# Minibinder variants against the chicken B-cell linker protein SH2 domain

Target sequence: WYAATCDRKTAEDALYRSNKDGSFLIRKSSGQDSRQPYTLVVFYNRRVYNIPIRFIESTRQYALGREKCGEERFDSVAEIVENHQHTSLVLIDSQNNTKDSTKLKYIV

Starting binder sequence: SEREIRRIFREAKNDVLDAVRKDPKVYIVINYDAKYHSYRILERVAERLDREFRRRGYKRFSVDIYEDDGYLYILIPAVRPQ

All structures and changes in binding described here are computed predictions, not measurements.

## The binder's loop at 36, strand 2 and helix 1

The first mutant carries Y36F, in a binder loop where the tyrosine makes no consistent contact with the target. Predicted affinity hardly moves, and the starting design remains the current lead. F36 only grazes target Q95, although binder R60 picks up a hydrogen bond to the backbone of target G70. The tyrosine hydroxyl appears to contribute little.

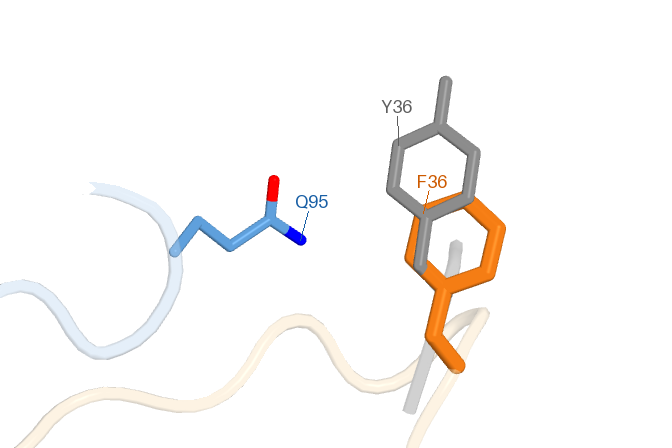
Y36F beside target Q95, with the old side chain in gray, the new one in orange and the target in blue. The close-ups each come from a single predicted structure, whose polar contacts are dashed; the discussion ignores those that don't recur across predictions.

D68N neutralizes a strand 2 aspartate that forms a salt bridge with target R8, hydrogen bonds to target N50 and lies near the like charge of target E12. The mutant scores level with the current lead and is set aside. N68 keeps the bond to N50 but loses the salt bridge. Relief from repulsion by E12 may offset the lost attraction.

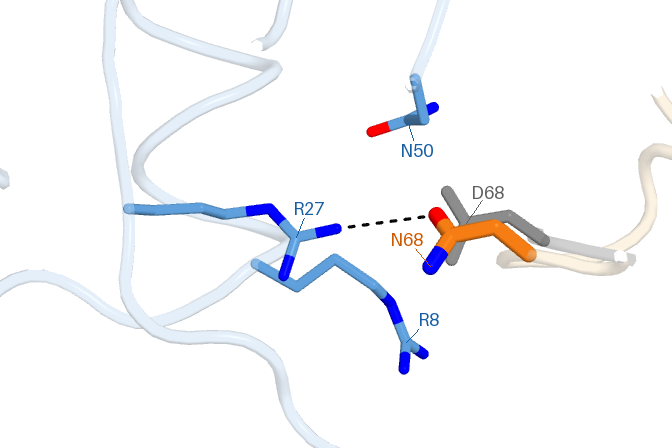
D68N with target R8, R27 and N50.

In helix 1, A19K lengthens a small side chain that rests on target V90. By the model, binding is about as likely as before, so alanine stays. K19 still rests on V90, while binder D18 loses its salt bridge to target K99. The hydrocarbon stem of lysine can probably stand in for the alanine methyl.

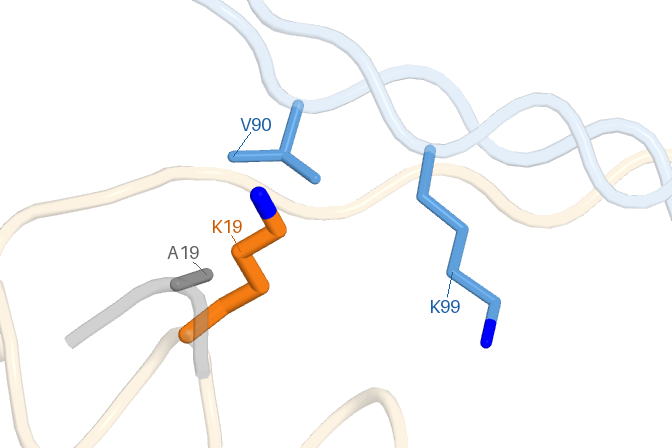
A19K with target V90 and K99.

## Strands 1 and 2

I28Y alters binder strand 1, which pairs backbone to backbone with the target, at an isoleucine that lies against target V90. Predicted affinity falls sharply, and the mutation is dropped. The model cannot place this mutant reliably, so there are no new contacts to interpret. A long aromatic ring may not fit a space suited to a compact, branched side chain.

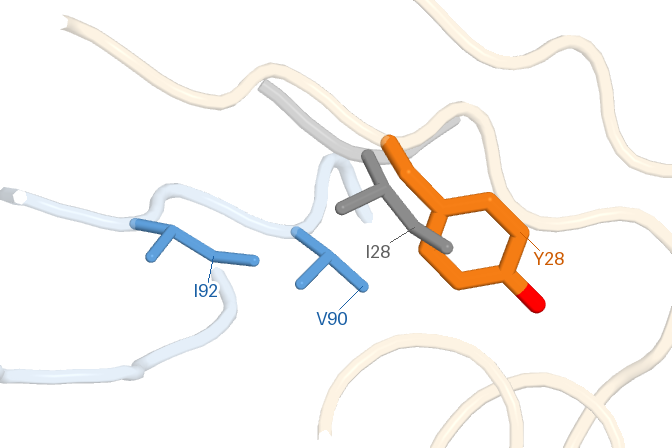
I28Y with target V90 and I92.

D64S shortens a strand 2 aspartate that contacts target R66, hydrogen bonds to its backbone and forms a salt bridge with target K68. The mutation is predicted to stabilize the complex, and this mutant becomes the current lead. S64 lies against R66 and K68 with neither polar interaction. Nearby, binder Y66 settles against R66 and switches its hydrogen bond from the target N50 backbone to target Q36, while binder Y27 switches from target E72 to the target L64 backbone. The smaller residue may let its neighbors seat better, outweighing the lost charge pair.

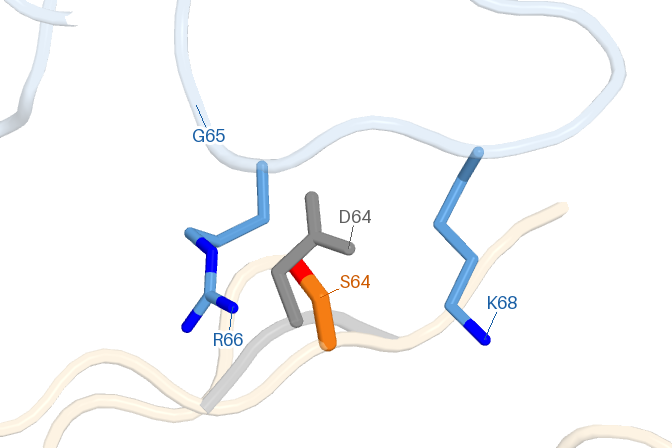
D64S with target G65, R66 and K68.

Y32G removes a strand 1 ring that leans on target S94. The mutant scores far below the current lead and is not kept. No dependable bound arrangement emerges. Glycine both removes packing surface and makes the backbone more flexible, which could loosen the strand pairing at neighboring binder residue 31.

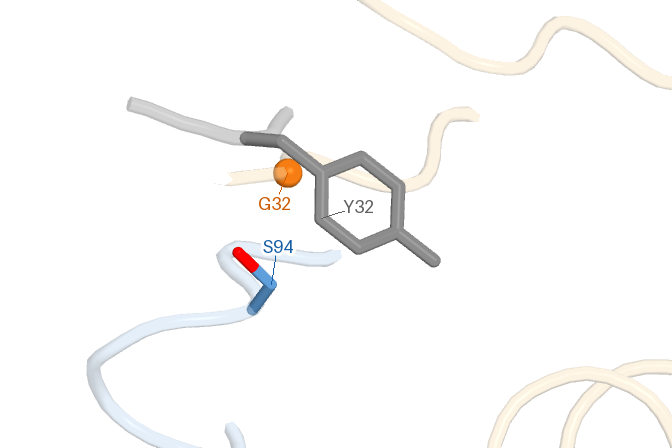
Y32G laid onto the earlier design's pose, with target S94.

## The two ends of strand 1

In the loop before strand 1, D23L replaces an aspartate that only skims target S88. Predicted affinity is essentially unchanged, and D23 is retained. The leucine brushes target S88, V90 and S101, probably burying too little surface to matter.

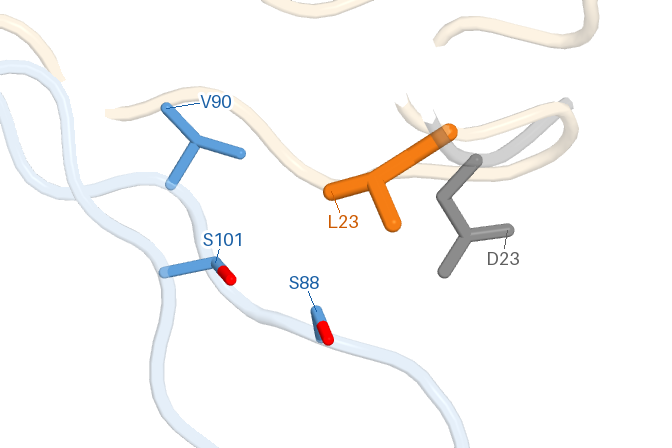
D23L with target S88, V90 and S101.

K25Y replaces the lysine at the start of strand 1, the salt bridge partner of target E72. This mutant is less likely to bind, by the model, so lysine stays. Y25 hydrogen bonds to E72 and lies against target T87, while binder Y27 loses contact with target H84 and binder D69 loses a salt bridge to target R8. A neutral hydrogen bond may be a poor substitute for the charge pair, or the ring may disturb the nearby packing.

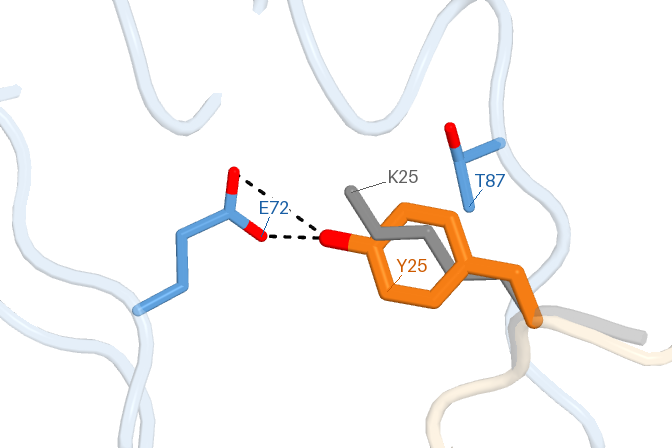
K25Y with target E72 and T87.

Toward the other end of the strand, N31K changes a residue whose side chain rests on target Y49 and whose backbone pairs with target I92 and S94. Predicted affinity rises, and N31K joins D64S in the current lead. K31 preserves those contacts and adds a hydrogen bond to the backbone of target V48, although binder K25 and D69 lose their salt bridges. A longer side chain, reaching further along the target surface around Y49, is a plausible source of the gain.

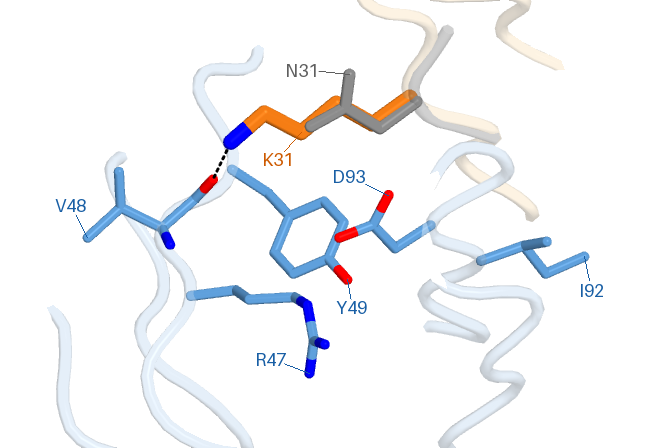
N31K with target R47, V48, Y49, I92 and D93.

## Helix 2 and the loop before it

Y39K puts a charge in helix 2, where the tyrosine has no lasting contact with the target. The mutant scores on a par with the current lead and is not carried forward. K39 also finds no steady partner, which likely explains the indifference. A new hydrogen bond from the binder A78 backbone to target K68 brings no evident benefit.

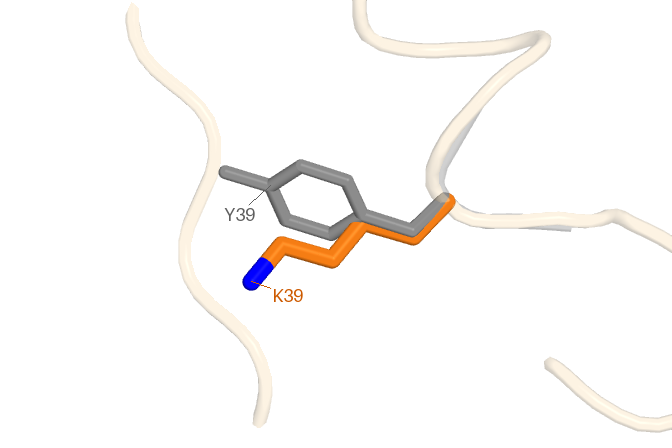
Y39K, with no target residue close enough to be drawn.

Y36Q returns to the loop tyrosine, which in the current lead rests against target Q95. The predicted stability of the complex holds steady, and Y36 stays. The glutamine makes only glancing contact with Q95, and binder D69 regains its salt bridge to target R8. The ring's contact seems to be worth little.

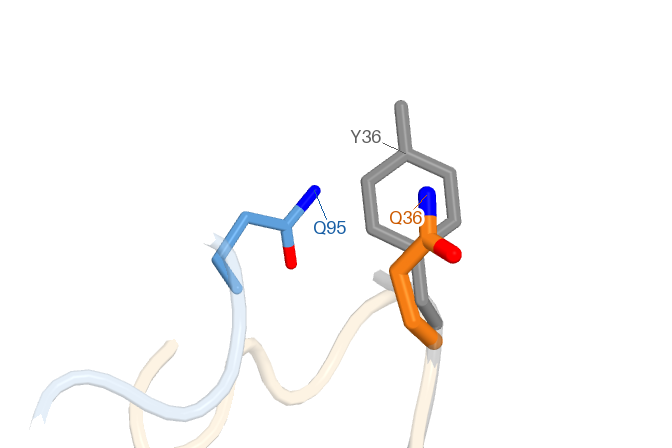
Y36Q with target Q95.

Y36K exchanges the same ring, again lying on target Q95, for a positively charged chain. By the model, this mutant is no more or less likely to bind, and the lead is unchanged. K36 maintains the Q95 contact, and the bridge from binder D69 to target R8 returns here too. With phenylalanine, glutamine and lysine all tolerated, position 36 looks peripheral.

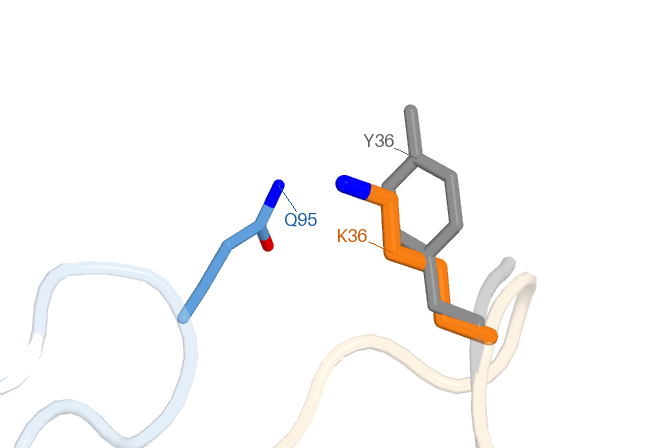
Y36K with target Q95.

## The binder's sheet and helix 1

D68Y places a ring on strand 2, where the aspartate pairs with target R8 and touches target N50. Predicted affinity stays about the same, so D68 remains. Y68 lies against both residues and hydrogen bonds to target R27, while binder D69 takes over the salt bridge to R8, close to the like charge of target E12. Together with D68N, this suggests that position 68 does not need a negative charge.

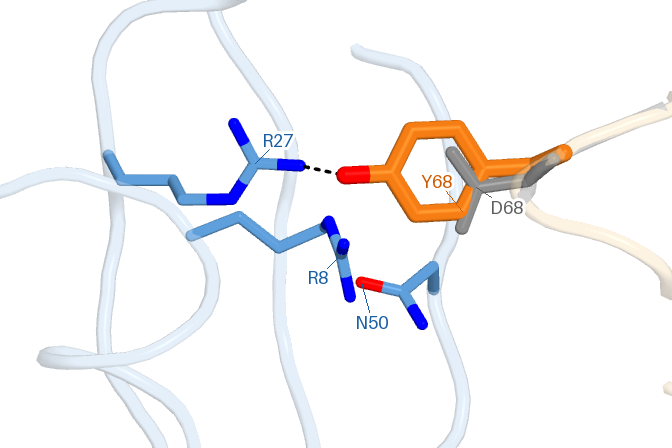
D68Y with target R8, R27 and N50.

V29F enlarges the central valine of strand 1, which nestles against target I51 and L91 while its backbone pairs with target V90 and I92. The mutation is predicted to destabilize the complex severely and is discarded. F29 keeps those contacts and even reaches target L89. However, binder Y27 loses its bond to the target L64 backbone, binder Y66 swaps target Q36 for the target N50 backbone, and binder Y73 no longer rests on N50. The ring probably overfills a snug hydrophobic site and shifts the surrounding tyrosines.

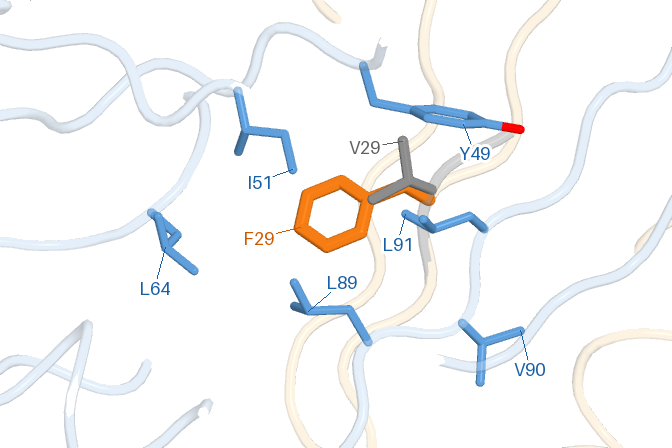
V29F with target Y49, I51, L64, L89, V90 and L91.

K31W replaces the lysine that lies along target Y49 and hydrogen bonds to the target V48 backbone. The mutant scores about even with the current lead, which keeps K31. Tryptophan preserves the strand pairing and gives up the V48 bond, spreading instead over target R47, Y49 and Q95, while binder Y36 loses its contact with Q95. Broader packing apparently compensates for the hydrogen bond, so reach may matter more than charge here.

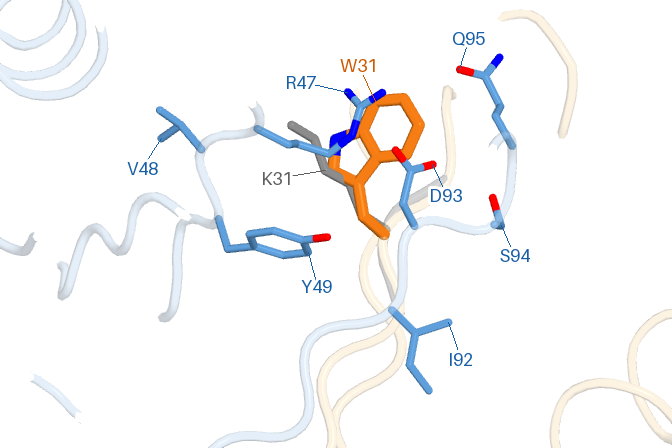
K31W with target R47, V48, Y49 and I92 through Q95.

On helix 1, D15Y replaces an aspartate that touches target I92 and K99 and forms a salt bridge with the latter. There is no appreciable shift in predicted affinity, and the mutation is left out. Y15 touches the same residues and hydrogen bonds to target N97, while binder K25 regains its bridge to target E72. These gains may balance the lost charge pair.

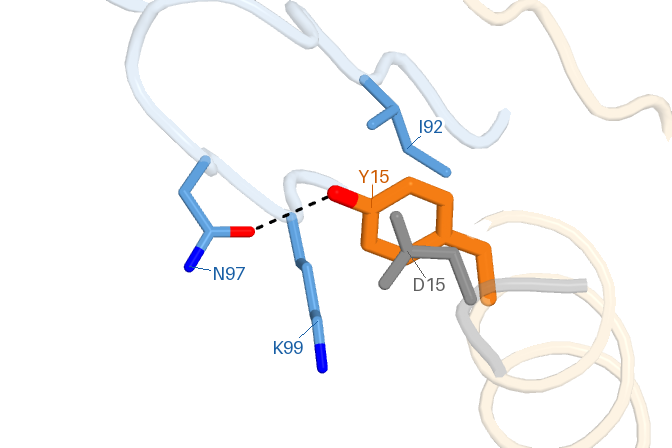
D15Y with target I92, N97 and K99.

Y27E puts an acid in place of a strand 1 tyrosine that sits among target L64, H84 and L89, hydrogen bonds to the L64 backbone and pairs with the backbone of target S88 and V90. Predicted affinity falls, and the tyrosine is kept. E27 retains only the H84 contact and the V90 pairing. A carboxylate is costly to bury beside leucines and probably cannot replace the ring's nonpolar surface.

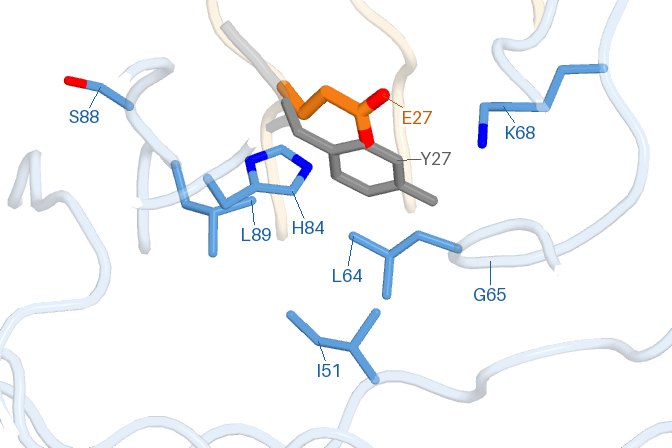
Y27E with nearby target residues, including L64, H84, S88 and L89.

I65V trims one carbon from a strand 2 isoleucine in only marginal contact with target R66. The mutant scores above the current lead and replaces it. The V65 backbone now hydrogen bonds to R66. Further away, binder D23 bonds to target S88, and binder K25 bridges to target E72 and touches target T87. The smaller side chain may let the strand settle closer to the target, though the contacts do not show how the distant changes arise.

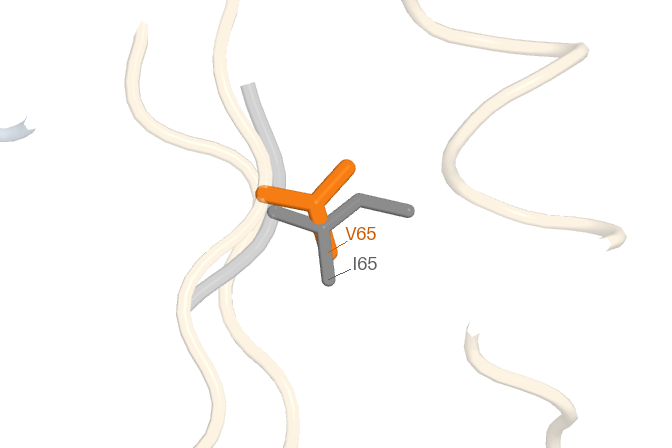
I65V, with no target residue near enough to be drawn.

## The whole interface

The best design overall carries N31K/D64S/I65V. Its predicted affinity is far above that of the starting design, and its interface is modelled with confidence.

Final binder sequence: SEREIRRIFREAKNDVLDAVRKDPKVYIVIKYDAKYHSYRILERVAERLDREFRRRGYKRFSVSVYEDDGYLYILIPAVRPQ

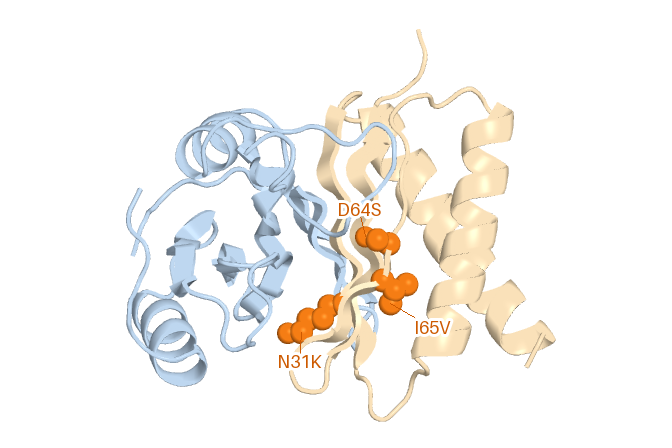
The final complex, with the target in pale blue, the binder in pale orange and the side chains that differ from the start as orange spheres.

The predictions favor a binder whose strand 1 pairs with the target backbone from S88 to S94 and carries closely fitted side chains. On the binder, that means an aromatic ring at 27 against target L64, H84 and L89, compact branched residues at 28 and 29, and tyrosine rather than glycine at 32. Position 31 suits a long side chain, lysine or tryptophan, lying over target Y49. Lysine is preferred to tyrosine at 25, near target E72.

On binder strand 2, the model favors the smaller serine at 64 and valine at 65, beside target R66. Binder positions 15, 19, 23, 36, 39 and 68 tolerate the substitutions tried but gain nothing from them. The changes to avoid all lie in strand 1: aromatic bulk at 28 or 29 and glycine at 32 cost the most predicted affinity, followed by an acid at 27 or tyrosine at 25.